Client: The site on this HPt domain-containing protein from Sphingobacterium mixes aromatic rings and methionines with histidines and acidic side chains. How can a 67-residue minibinder cover the greasy parts while accommodating the polar ones?

The target is: MNHIDIELINQNMFDSHELIKQFVSMYLIQTPVDLDKLRQALVEGDLQKIGDTAHHIKPTMDYIGAFHLKEKFEELETNSKNEASLDSLRATFGVIDIEMKELLFELEQYEKTI

The starting binder is: MKRIIKLLESALESDEEFFYFMAQALIEYGKLNDEEAEKFKREFKEHKDSPEKGKELLKEFIKKLKA

Predicted structure:
């Protein structure tokens, strides 16, 4: 696992097998929805929405131990609020998008084992 | 207790789905059994259709946990 920390997920879900299953399932459903919102905000060039959406995704990286990705969402949030160019924000999101696909694949494989 | 408080603070900043999931997980599994925790659990369930009220209740509960 390059992105997720299974031991941390277990700890954060109180070592409850049922809660872990529910969390992973919800994460796999909701996170693509949130990423689509961020992608759409970047397409529209809506700096406020880019920042707000990145802000709300950021803490969900903590739940699964994806601290490198948390830092990239923080970079995106901060730079949108500082009115960085849209090309720069879209480049940062390009990296996020690739790494989030890898993260979600890892989480899908983990779901099969629980 | 510090990890529980950090999880609750992260839930306040999360989107609505993660907010409710994390809050409900803590209510059920967090072993919060005192009178203030029972009051929070009851009031939180009564306002589950208002994210704004739910967040207000959680903020107040976090303050009490830190006191």
């Amino acid at each position: 696992m390059n992105h997720i920390d299974i031991e941390l997920i277990n700890q954060n879900m109180f070592d409850s097998h049922e809660l872990i299953k529910q969390f992973v399932s919800m994460y796999l459903i909701q996170t693509p929805v949130d990423l689509d919102k961020l992608r759409q905000a970047l397409v529209e060039g809506d700096l406020q929405k880019i920042g707000d959406t990145a802000h709300h995704i950021k803490p969900t990286m903590d739940y699964i131990g994806a601290f490198h990705l948390k830092e990239k969402f923080e970079e995106l949030e901060t730079n949108s609020k500082n009115e960085a160019s849209l090309d720069s924000l879209r480049a940062t999101f390009g990296v996020i998008d690739i790494e989030m696909k890898e993260l979600l694949f890892e989480l899908e494989q983990y779901e099969k084992t629980i | 207790m510090k990890r529980i408080i950090k999880l609750l603070e992260s839930a306040l900043e999360s989107d609505e789905e993660f907010f409710y999931f994390m809050a409900q997980a803590l209510i059920e599994y967090g072993k919060l059994n005192d009178e203030e925790a029972e009051k929070f659990k009851r009031e939180f369930k009564e306002h589950k259709d208002s994210p704004e009220k739910g967040k207000e209740l959680l903020k107040e509960f976090i303050k009490k946990l830190k006191a």

Consultant: Burying nonpolar surface generally helps, provided the shapes fit and polar groups keep their partners. All structures and outcomes here are computed, with each replacement's effect inferred from a modelled interface rather than measured. Each mutant is built on, and compared with, the incumbent, the best design so far.

Client: What does S14N do? The binder's S14, in the loop between its first two helices, hydrogen-bonds to target Y63.

Consultant: Predicted affinity decreases sharply, and the starting design stays. The mutant has no reliable placement on the target. Asparagine can form hydrogen bonds too, but may be too large for this spot.

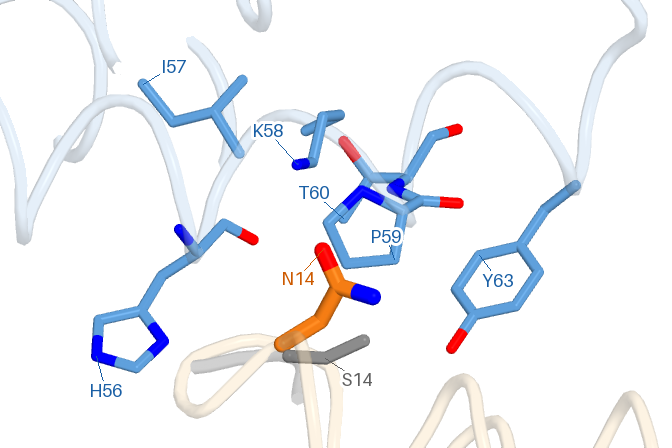
S14N overlaid on the earlier pose near target H56, P59, T60 and Y63, with the old side chain gray, the new one orange and target residues blue. Only one of the repeated predictions is pictured each time, with dashes for its possible hydrogen bonds; the text follows the consensus of the predictions, so the two can differ.

Client: And R3E+D15S? The binder's R3, in helix 1, grazes target Q11 and N12, while its loop residue D15 lies near target D34.

Consultant: Predicted affinity increases, making this the incumbent. S15 hydrogen-bonds to D34, E3 has no lasting contact, and binder F18 loses its contact with target F23. Trading repulsion between two acids for a hydrogen bond is a plausible reason, though the replacements are not separated.

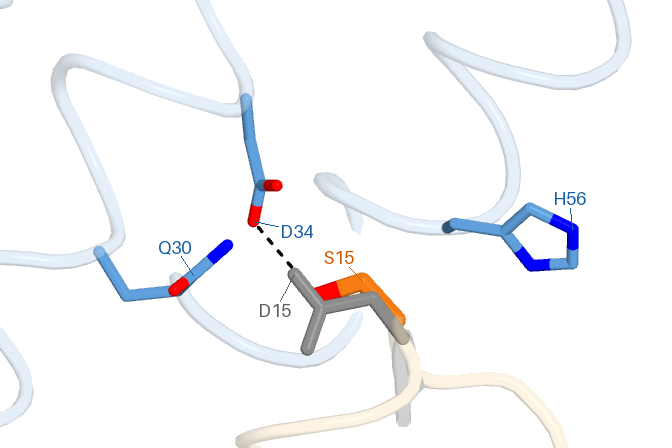
D15S with target Q30, D34 and H56.

Client: What about S14T, at the serine bonded to target Y63?

Consultant: It decreases predicted affinity and is set aside. T14 rests against target P59 and T60 without that hydrogen bond. Binder L7 gains a backbone hydrogen bond to Y63, but S10 loses its own and F18 loses contact with that tyrosine. Even an extra methyl group seems to disturb the fit.

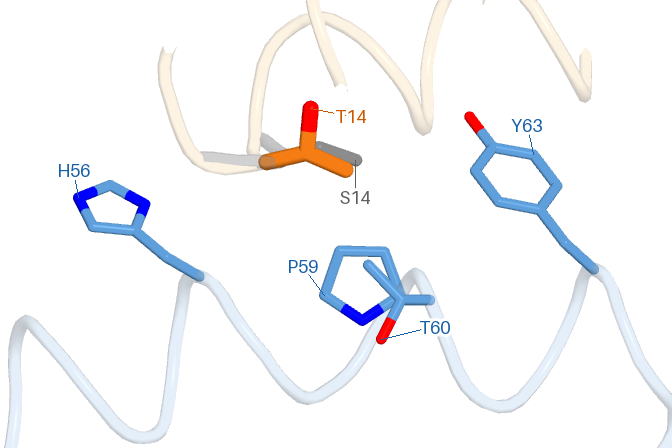
S14T with target H56, P59, T60 and Y63.

Client: Y29D? This helix 2 tyrosine lies against target F14, S16 and L19.

Consultant: Predicted affinity decreases, so tyrosine stays. D29 still reaches F14 and L19, but not S16. A short, charged side chain probably covers those nonpolar neighbours less well than a ring.

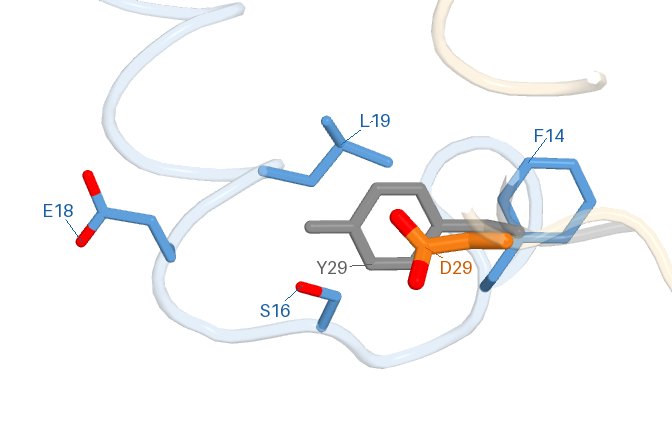
Y29D with target F14, S16, E18 and L19.

Client: Take S10I+E13N+S14V. Both serines hydrogen-bond to target Y63, S10 through a backbone bond while also packing against it. Binder E13, in helix 1, bonds to target H55 and, through backbone, H56.

Consultant: There is a large decrease in predicted affinity, and none is kept. The complex is too uncertain to read contacts from. Valine lacks the hydroxyl of S14 and asparagine the charge and reach of E13, but blame cannot be apportioned.

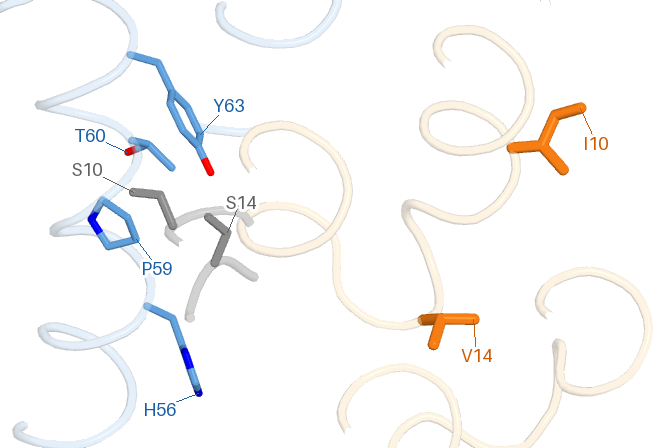
S10I and S14V superimposed on the earlier pose, with target H56, P59, T60 and Y63.

Client: How about F21I+M22I in helix 2? F21 contacts target L19, Q22, F23 and M26, and M22 contacts target M13, F23 and Y63.

Consultant: Predicted affinity decreases steeply, no dependable binding mode emerges, and the pair is dropped. Nonpolar character alone appears insufficient: branched isoleucine offers neither phenylalanine's flat face nor methionine's flexible reach. Either replacement could be responsible.

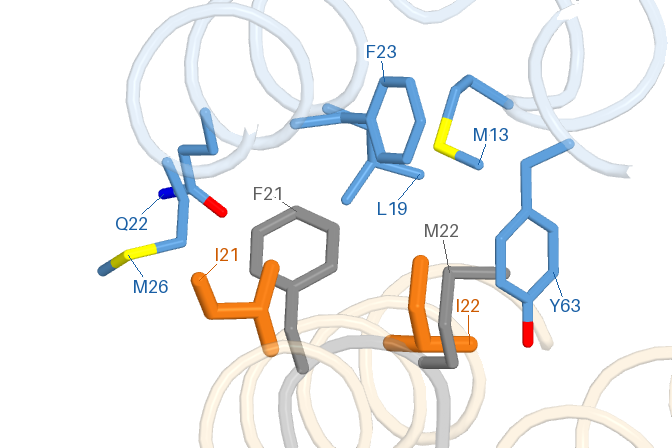
F21I and M22I with target M13, L19, Q22, F23, M26 and Y63.

Client: And F21T+A25V+L26K? Besides F21 on its nonpolar patch, this involves helix 2's A25, against target L19, and L26, against target F14.

Consultant: The incumbent stands, as predicted affinity decreases greatly. The model cannot place this mutant with confidence. Removing a ring, enlarging a small residue and putting charge beside a phenylalanine could each hurt.

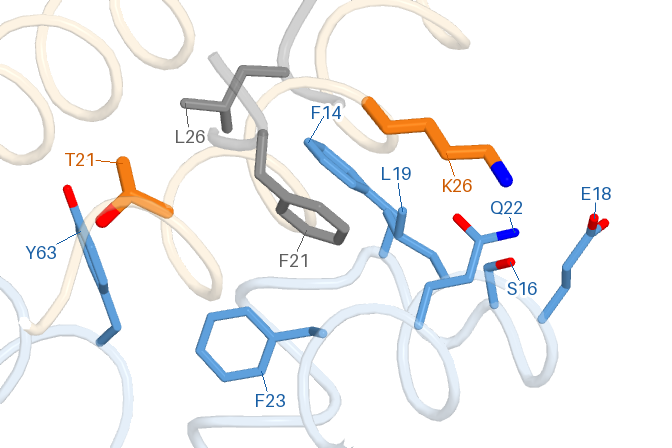
F21T and L26K laid onto the earlier pose, with target F14, S16, E18, L19, Q22, F23 and Y63.

Client: What of F18W+F21T+A25Q? Helix 2's F18 sits among target M26, Y27, Q30, T60 and Y63, while F21 and A25 share target L19.

Consultant: Predicted affinity again decreases by a wide margin, leaving no trustworthy arrangement and nothing to keep. Tryptophan might crowd the site. Every mutant lacking F21 so far fares badly, which suggests the ring matters, although each carries other replacements.

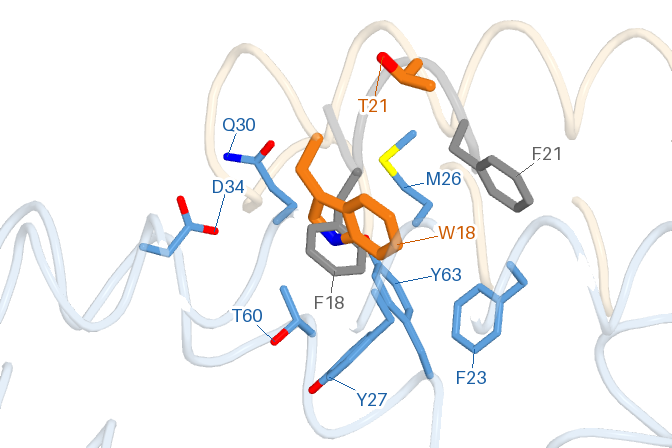
F18W and F21T with target F23, M26, Y27, Q30, D34, T60 and Y63.

Client: S10L? That helix 1 serine touches target Y63 and shares a backbone hydrogen bond with it.

Consultant: Predicted affinity increases, and leucine joins the incumbent. L10 keeps the backbone bond and packs against target P59, D62 and Y63, while binder F18 regains target F23. Leucine probably covers surface that serine leaves open, and a backbone bond needs no side-chain hydroxyl.

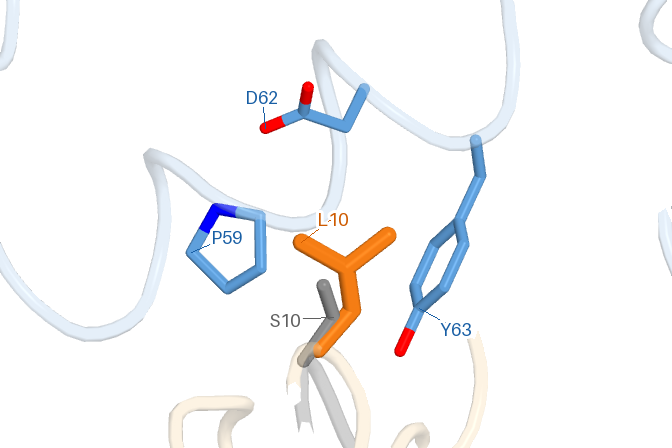
S10L with target P59, D62 and Y63.

Client: What happens with Q24Y, at a helix 2 position without regular target contact?

Consultant: Predicted affinity is essentially unchanged, so glutamine remains. Y24 finds no partner either, and binder I4 loses contact with target F14. A ring presumably adds little where it cannot reach the target.

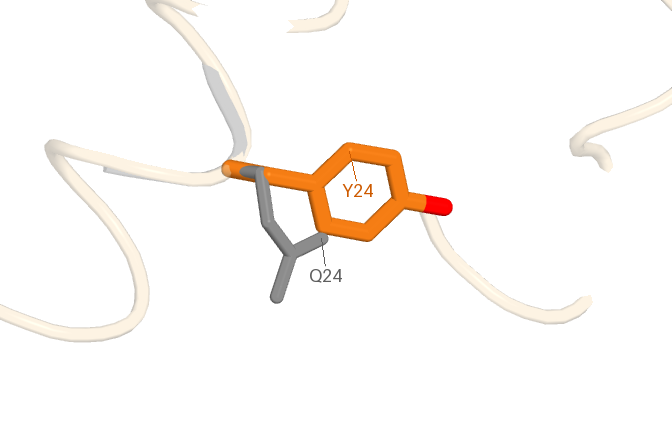
Q24Y, with no target residue near enough to draw.

Client: And K6R? This helix 1 lysine also lacks a steady target partner.

Consultant: Predicted affinity holds about level, and lysine stays. R6 does hydrogen-bond to target N12, but a bond at the rim may merely replace one to water.

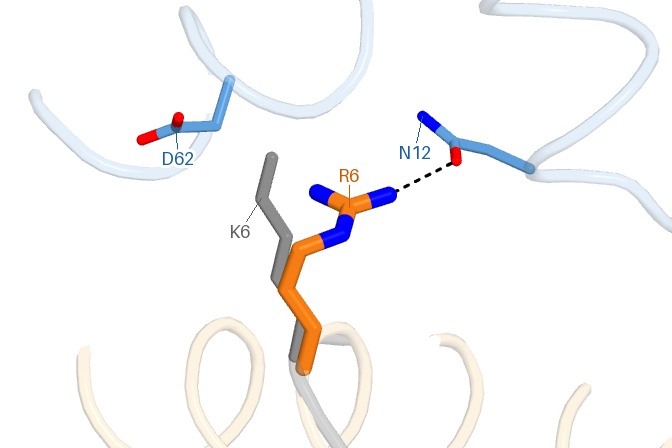
K6R with target N12 and D62.

Client: Consider E3R+Q24Y+G30L. Binder E3 and Q24 make no consistent contact, and G30, in a loop, just brushes target F14.

Consultant: Together they decrease predicted affinity and are discarded. R3 hydrogen-bonds to target Q11 and N12 and packs against Q11, while Y24 and L30 stay unengaged. Binder L10 loses its backbone bond to target Y63, and F18 loses target F23. Those losses may outweigh the new bonds. Since Q24Y alone is neutral, suspicion falls on the other two.

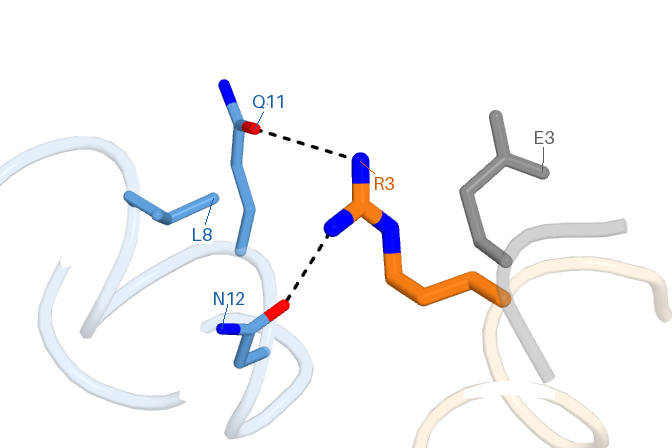
E3R with target L8, Q11 and N12.

Client: What does S14E do in place of the hydroxyl that bonds to target Y63?

Consultant: It brings a severe decrease in predicted affinity, with no credible docking, so serine stays. Asparagine, threonine, glutamate and the mutant containing valine all fare worse, consistent with a tight space suited to a small hydroxyl side chain.

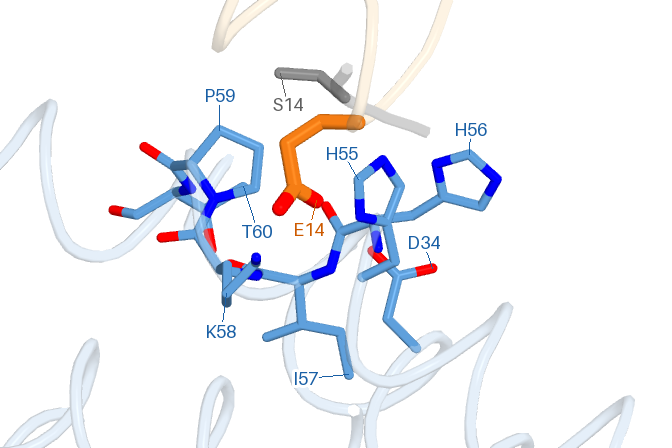
S14E placed on the earlier pose, with target D34, H55, H56, P59 and T60.

Client: L7Y? The helix 1 leucine leans on target N12 and Y63.

Consultant: Predicted affinity decreases markedly, and leucine is retained. Y7 keeps both contacts and adds a hydrogen bond to N12. Binder E17 gains one to target Q30, while F18 loses target F23. The contacts hardly explain so large a drop; perhaps the ring shifts the central packing.

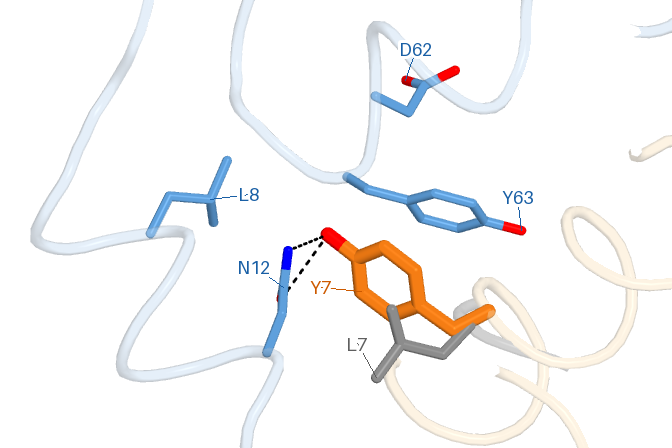
L7Y with target L8, N12, D62 and Y63.

Client: How about A11R, where helix 1's alanine has a backbone hydrogen bond with target Y63?

Consultant: A large decrease in predicted affinity rules it out, and the binder's position becomes uncertain. That bond requires a close approach, which probably leaves no room for a long, charged side chain.

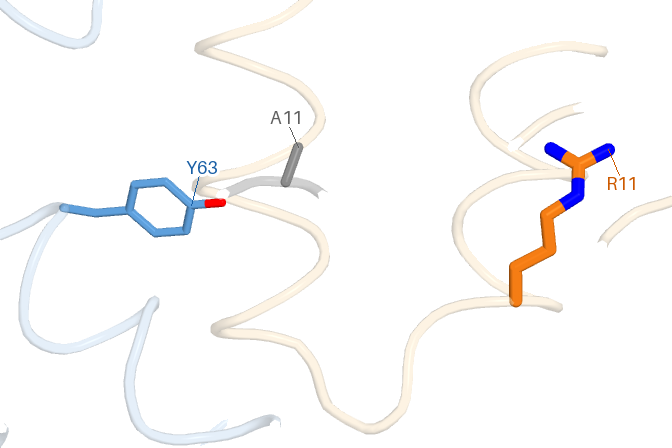
A11R overlaid on the earlier pose beside target Y63.

Client: And L32S+S50D? Both are binder loop residues with no persistent target contact.

Consultant: Predicted affinity decreases heavily, so neither is adopted. The new residues also stay off the target, yet binder L10 and S14 lose their hydrogen bonds to target Y63, L7 gains a backbone one, and F18 loses target F23. The effect looks indirect, perhaps because L32 supports the binder's fold, but neither replacement is isolated.

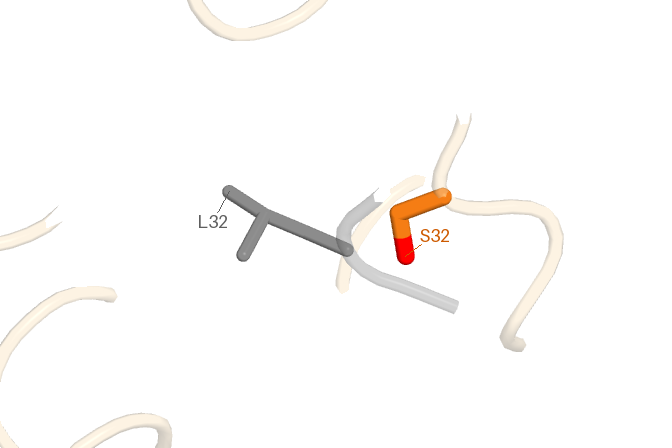
L32S, with no target residue within drawing range.

Client: E17D? That glutamate in helix 2 rests against target Q30.

Consultant: Predicted affinity decreases strongly, and glutamate stays. D17 keeps the contact and adds a hydrogen bond to Q30, but the same rearrangement appears: L10 and S14 lose their bonds to Y63, L7 gains one, and F18 leaves F23. The shorter side chain may pull the binder out of position.

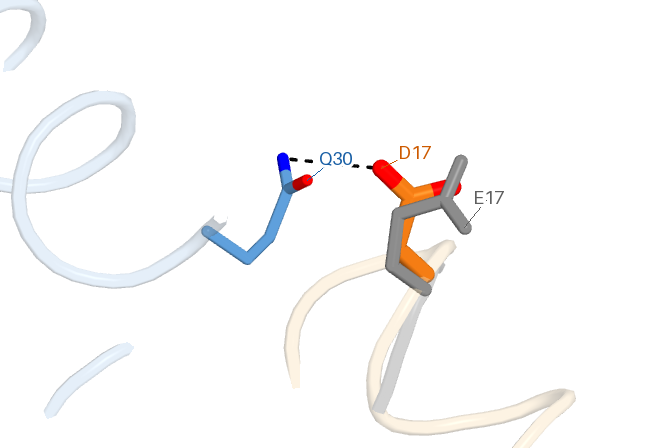
E17D with target Q30.

Client: What about L26I+E28K+L57I? Binder L26 touches target F14, while E28 in helix 2 and L57 in helix 4 have no stable target contact.

Consultant: Predicted affinity increases, and all three are carried forward. I26 still contacts F14, and K28 and I57 stay clear of the target. The contacts do not explain the gain or single out a replacement.

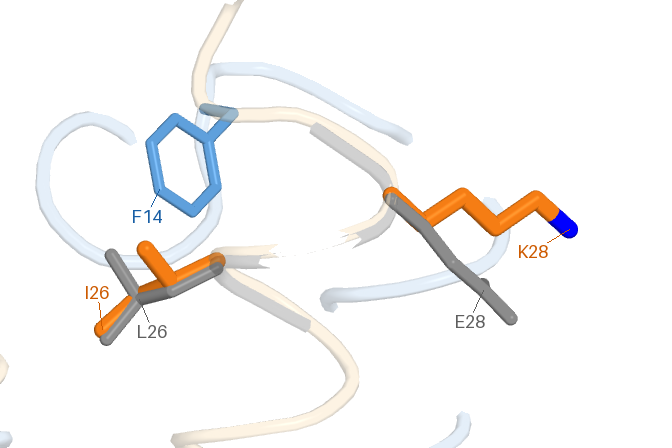
L26I and E28K with target F14.

Client: Which design is best overall?

Consultant: That one, combining R3E+S10L+D15S+L26I+E28K+L57I. Its interface is modelled confidently, and its predicted affinity is far above the starting design's.

Its sequence is: MKEIIKLLELALESSEEFFYFMAQAIIKYGKLNDEEAEKFKREFKEHKDSPEKGKEILKEFIKKLKA

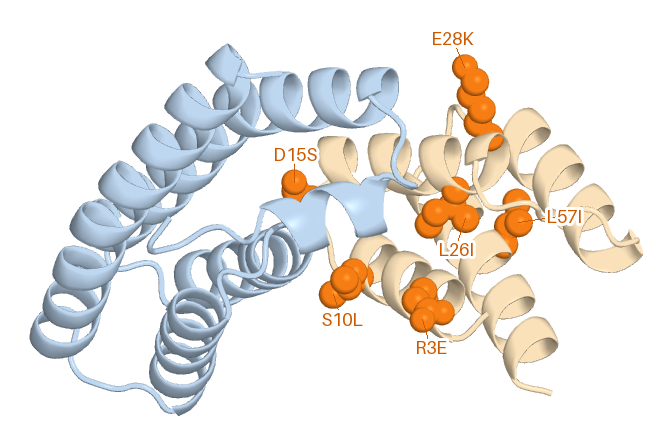
The final complex, with the target pale blue, the binder pale orange and side chains that differ from the start as orange spheres.

Client: So what does this target want from a binder?

Consultant: The predictions favor a close fit around target Y63: leucines at binder positions 7 and 10, a small alanine at 11 and serine at 14. They also favor a nonpolar face on helix 2, with F18, F21 and M22 around target F23, A25 against L19, and I26 and Y29 over F14. Apart from Y29, the evidence for that face comes from combined replacements.

At the polar edge, the best design has binder E13 bonded to target H55 and H56, a neutral S15 facing target D34, and the full length of E17 against target Q30.

The predictions argue against larger side chains at binder positions 11 and 14, tyrosine at 7, and aspartate at 17 or 29. An extra hydrogen bond is no reason to accept a replacement that disturbs the central packing, and residues away from the target cannot be assumed free to change.